Client: A glutamate sits beside a cluster of hydrophobic side chains on my target, a DUF6176 family protein from Halobacteria. The target sequence is MVDAILSKRRVDPEKVDQLRDYFDSLDDRQELFERGLDLEEVYTEAAFLQDDGEGPVLYYYIEQSDDFPPELDREDIDDQDLLELSAEHEAVLNEVCLEPARNGDEERNRFETLFFASTIDRRA

My starting nanobody is QVQLVESGGGLVQPGGSLRLSCAASGFIFRNFDMYWVRQAPGKGPEWLSHMYYDSGLTKYTDSVKGRFTISRDNAKNTLYLQMNSLKPDDTAVYYCVAEYISFTVQYYWGQGTQVTVSS

The two are predicted to dock like this:
């Protein structure tokens, strides 16, 4: 089974370029990022940026196993490049995005999923 | 399935103390950043304290710094918040929040426990 999730998080207007620069840097590290997704049973991740009239918003689309999070112990991961990228990803997003208090409860920023279909077979 | 269950809330007089607990299950607790967040009626959530999974580093918002202490016991899958010198302004529902540290950065919330500080 696959969980398809759309969420949004407000971006600090002064840090939009930092956000863009980070995602641009992932083009050169896409294979490494995708190995991280595969390890965590995340099948698709896409990020979108648009101003909704009140400021910049990061929209995040994720397809993942319905058993997420995995029973993966991070102490057993010995790929240092992967661990470093994971830490960078979290750090950047947490720095450039506003805390939920400015854009409401974190749970209220998730969209209701109405329908999902894919021609790609994903074991769930 | 990720579960977070808060307990330890209640009614306390100004100047009193409470210790909140958050029992976690359904995930490898030591791999998650943990937070305490509170929400008073009619207000947005206030993120009070953050405990990093890998370093034990803790951060606090100014309104609780010096009065509240976040701690965790990875062997018991439990997060704690020691609250001292409580004020009426601390009245809120308190939530335990877990952040999965990965390429998706996802948050999981408990059901909350009510803390009321009143004479």

How do they meet?

Consultant: That glutamate is the target's E40, and the nanobody's CDR3 loop lies against it. Numbering runs sequentially along each chain, not by an antibody scheme. All the structures and binding effects here come from computation, not experiment.

Client: What does Y53H/Q106N do to the nanobody?

Consultant: Y53, in CDR2, hydrogen-bonds to the target's R74, while Q106, in CDR3, bonds to its Q64 and rests against F68. The variant is predicted to bind more tightly and becomes the running best. N106 keeps both contacts, and H53 switches its bond to the target's E90. Binder Y95, Y107 and W109 also gain bonds to target residues 108 to 110, so neither replacement can claim the credit alone.

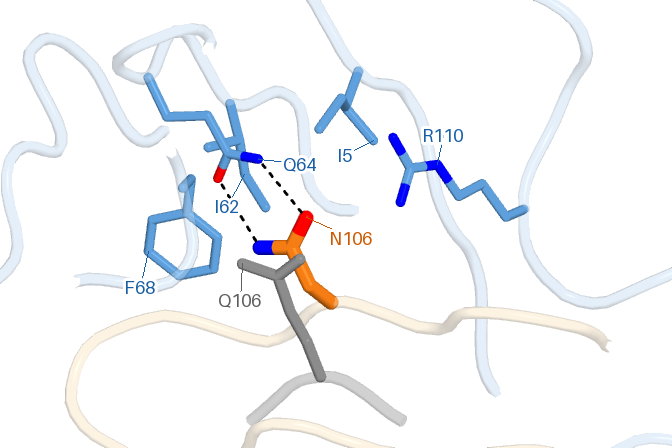
Q106N near target Q64 and F68, with the old side chain gray, the new one orange and target residues blue. These views use one predicted model apiece and draw its polar contacts as dashes; the text counts only contacts that most of the models share.

Client: Building on that, what about H53R/V105T?

Consultant: H53 has its bond to target E90, and V105, in CDR3, leans on target Y60. This variant scores far below the running best. R53 forms a salt bridge with E90 but brings positive charge close to the target's R74, while T105 only grazes Y60. Repulsion and lost hydrophobic contact may both contribute.

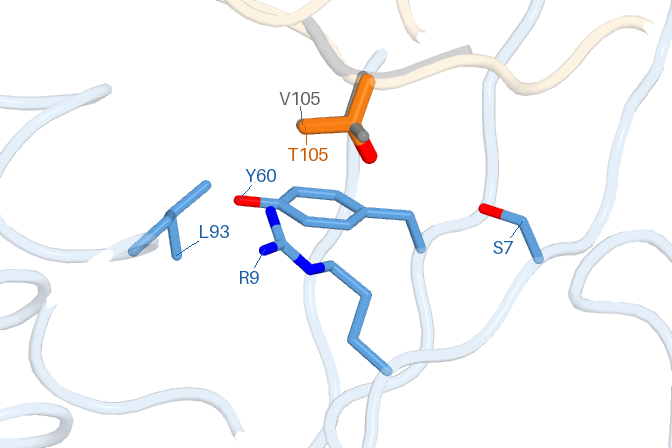
V105T with target S7, R9, Y60 and L93.

Client: And Y52S/I101N?

Consultant: Y52, in CDR2, brushes target N94 and E99. I101, in CDR3, contacts target E90 and L93, and its backbone bonds to R74. The pair is expected to hurt badly. S52 makes no lasting contact, N101 loses L93, and binder H50 lets go of target E99. A polar amide probably suits the leucine poorly, though losing the tyrosine could matter too.

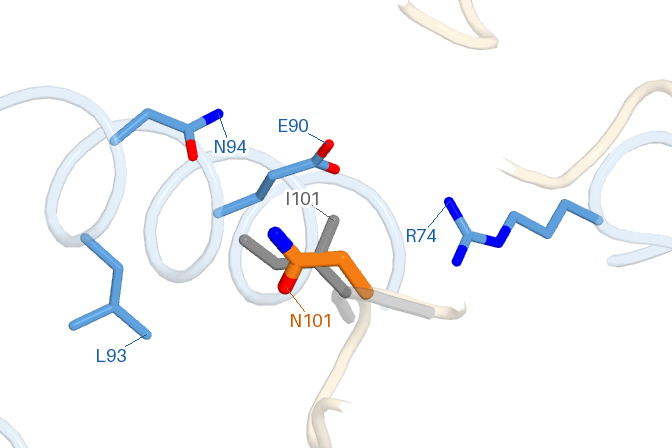
I101N with target R74, E90, L93 and N94.

Client: What happens with V105Y alone?

Consultant: Starting from valine against target Y60, this ranks lower. The tyrosine still meets Y60 and adds target R9, but neighboring binder N106 loses target F68. The larger ring may nudge the loop out of place.

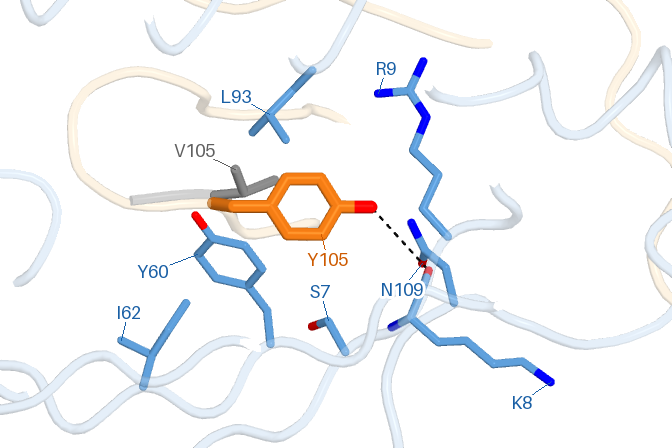
V105Y among target S7, R9, Y60 and I62.

Client: How does S102E/F103Y fare?

Consultant: Both are in CDR3. S102 hydrogen-bonds to target E40, and F103 nestles among the target's F33, G36, E40, L82, L85 and S86. The variant is predicted to destabilize the complex severely, and its placement is too uncertain to describe new contacts. Plausibly, a glutamate repels E40, or the added hydroxyl fits poorly in a largely hydrophobic pocket.

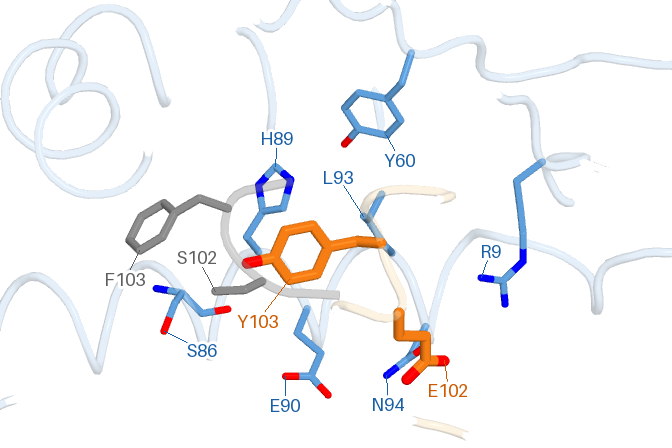
S102E/F103Y laid onto the earlier design's pose, near target S86, H89, E90 and L93.

Client: What about Y52M/Y107R?

Consultant: Y52 has only its light touch on target N94 and E99. Y107, in CDR3, lies against target S7 and N109, hydrogen-bonds to R9, and bonds to R110 through its backbone. Predicted binding is much weaker. M52 finds no stable partner, and R107 sits near the target's R9, where like charges probably repel. As with Y52S, removing Y52 may also carry a cost.

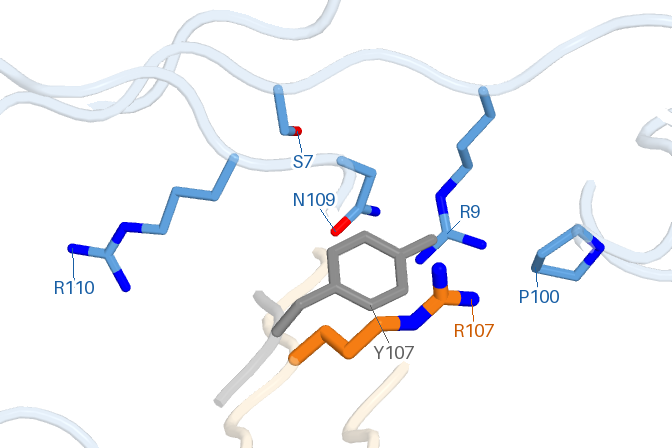
Y107R with target S7, R9, N109 and R110.

Client: And H53F by itself?

Consultant: That replaces the histidine bonded to target E90, and it ranks far lower. F53 touches target R74 and E90 but cannot hydrogen-bond to either, and binder Y95, T104 and V105 lose contacts too. Between those opposite charges, a compact polar ring seems a better fit than a nonpolar one.

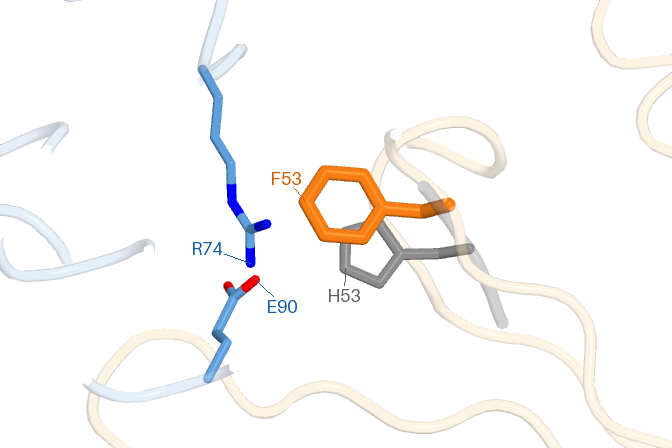
H53F beside target R74 and E90.

Client: What does Y35W do?

Consultant: Y35, in CDR1, rests on the target's P100. Tryptophan is expected to hurt. It keeps that contact, but binder H50, Y95 and V105 each lose one, suggesting that the extra bulk shifts how the nanobody sits.

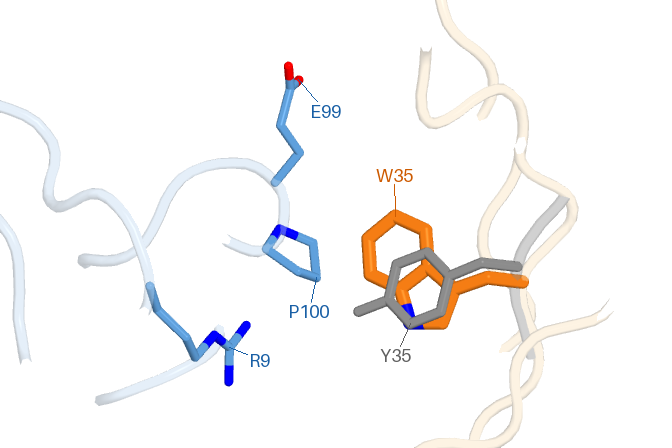
Y35W with target R9, E99 and P100.

Client: How about N106Q/Y107A?

Consultant: N106 contacts target Q64 and F68, and Y107 contacts target S7, R9, N109 and R110. The variant scores about level with the running best, which stays in place. Q106 keeps its partners and adds target I62, while A107 meets target A101 and bonds through its backbone to N103. The ring at 107 thus looks dispensable here, hinting that any harm from Y107R comes from the added charge.

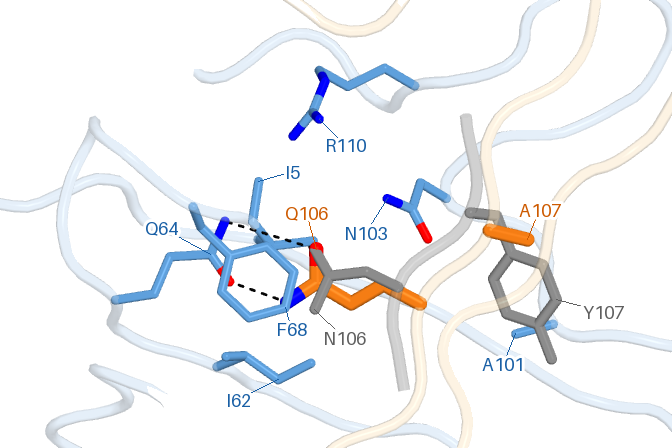
N106Q/Y107A with target I62, Q64, F68, A101 and N103.

Client: And Y100M/Y108R?

Consultant: Both are CDR3 tyrosines. Y100 bonds to target E40 and lies against F68, while Y108 skims target Q64, F68, P69 and R110. The pair is predicted to bind far more weakly, with no reliable binding position. Methionine cannot supply the hydroxyl bond, and arginine could be repelled by target R110, but both explanations are tentative.

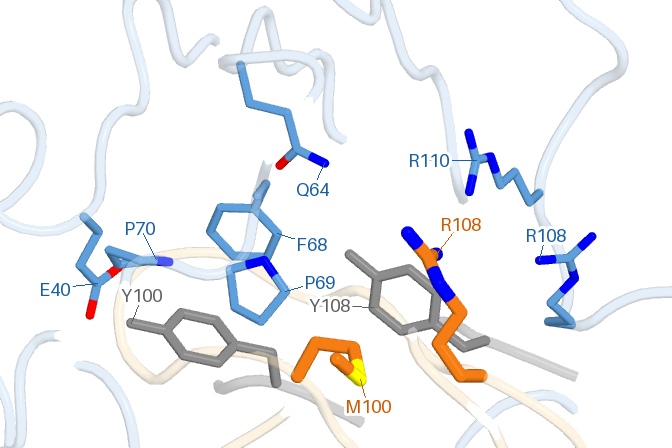
Y100M/Y108R with target E40, Q64, F68 and R110.

Client: What does N31D do?

Consultant: N31, in CDR1, makes only glancing contact with target D73 and R74. Aspartate is predicted to stabilize the complex, and it joins the running best. D31 settles against R74, as does binder Y100, although binder F32 loses target P69. Charge attraction to the arginine is a likely reason, even though no salt bridge appears.

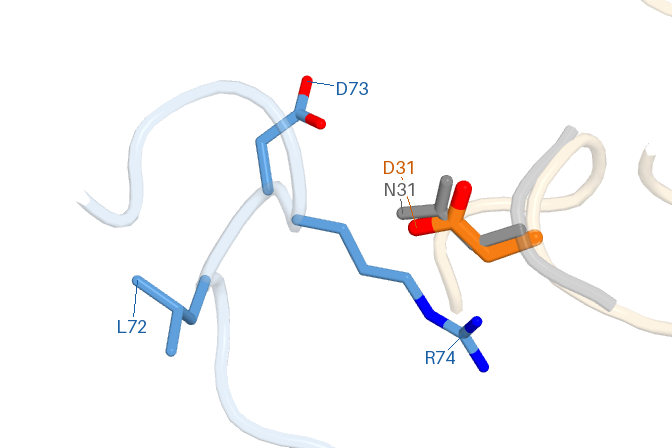
N31D with target L72, D73 and R74.

Client: From there, what about G26L/F32W?

Consultant: Both of these CDR1 residues just graze target P69. The variant ranks higher, and both replacements carry forward. L26 remains marginal, but W32 lies against the target's F68 and P69, and binder T104 gains a backbone bond to target E40. The broader ring plausibly covers that hydrophobic loop better, though no variant separates it from G26L.

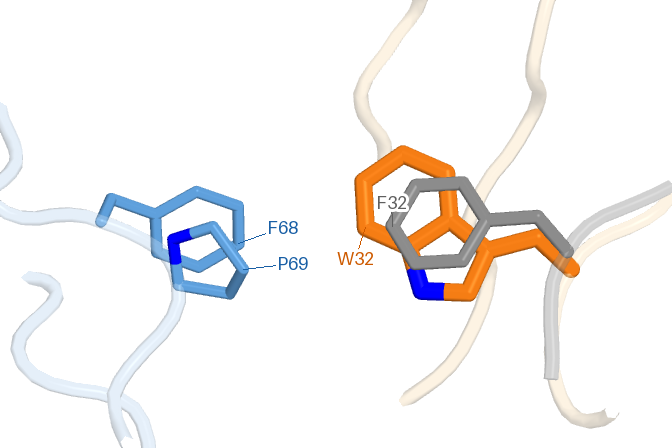
F32W beside target F68 and P69.

Client: How does R30P/E99R fare?

Consultant: The binder's R30, in CDR1, forms salt bridges with target D73 and E75, and its E99, in CDR3, forms one with target R9. The variant scores far below the running best. The nanobody docks differently, with P30 against target P100 and R99 paired with target E40. Removing one charge and reversing the other probably undermines the original orientation.

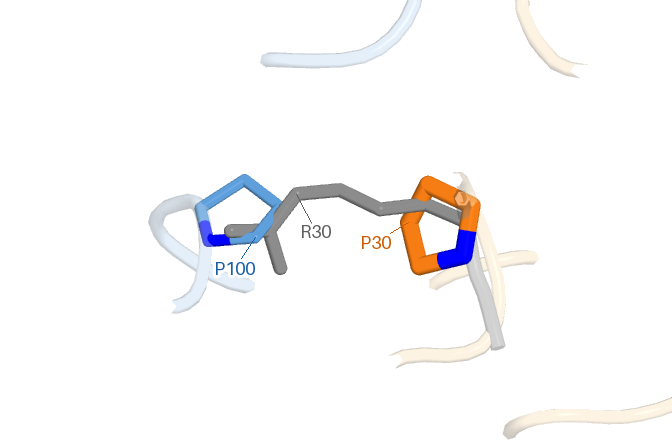
R30P near target P100, with the old binder laid onto the new pose.

Client: And L26V/F103I?

Consultant: L26 brushes target P69. F103 occupies the pocket lined by target F33, L37, L82 and L85, and its backbone bonds to E40. The pair is expected to hurt greatly, and no dependable arrangement emerges. A smaller, branched isoleucine may fill the pocket poorly. F103I is the likelier cause given its many contacts, but it is not isolated.

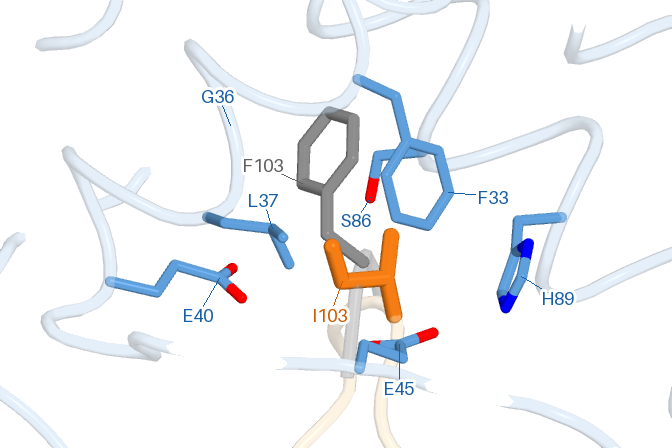
F103I with target F33, G36, L37 and E40.

Client: What about T58I/I101L?

Consultant: T58, in CDR2, has no persistent target contact, and I101 rests against target E90 and L93. This ranks much lower. I58 still finds no partner and L101 keeps both, so the local contacts don't explain the drop. Elsewhere, binder F27, W32 and W47 lose contacts, perhaps through a shift in the loops.

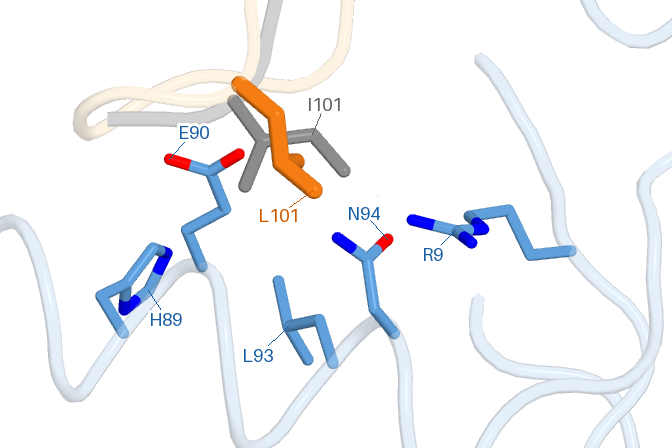
I101L with target H89, E90, L93 and N94.

Client: Which design comes out best overall?

Consultant: The one carrying G26L/N31D/F32W/Y53H/Q106N. It ranks far higher than the start, and its interface is predicted with confidence. Its sequence is QVQLVESGGGLVQPGGSLRLSCAASLFIFRDWDMYWVRQAPGKGPEWLSHMYHDSGLTKYTDSVKGRFTISRDNAKNTLYLQMNSLKPDDTAVYYCVAEYISFTVNYYWGQGTQVTVSS

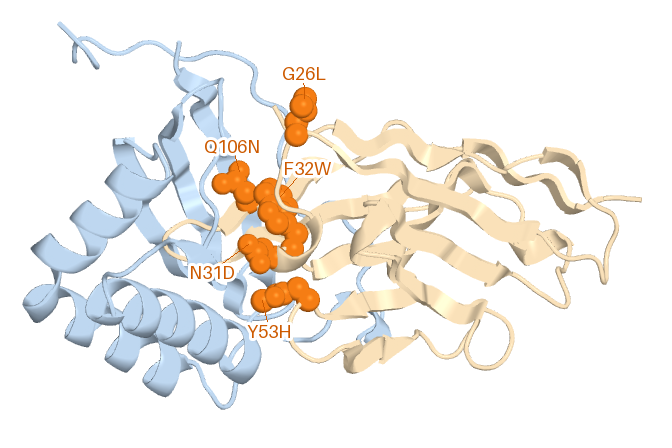
The whole final complex, with the target pale blue, the binder pale orange and side chains that differ from the start as orange spheres.

Client: So what does this target want from a binder?

Consultant: The predictions favor a CDR3 that puts F103 in the hydrophobic pocket, with Y100 and S102 donating hydrogen bonds to target E40. Beside them, they favor compact hydrophobic side chains: I101 against target L93 and V105 against target Y60. Either amide at binder position 106 reaches target Q64, and a broad aromatic at 32 covers target F68 and P69.

Around that core, they favor matched polar partners: binder R30 with target D73 and E75, binder D31 near target R74, binder H53 with target E90, and binder E99 with target R9.

They disfavor positive charge near the target's R9 or R74, a nonpolar ring at binder position 53, and extra bulk at 35 or 105. They also favor leaving binder Y52 and the run from Y100 to F103 intact, although that evidence comes entirely from paired replacements.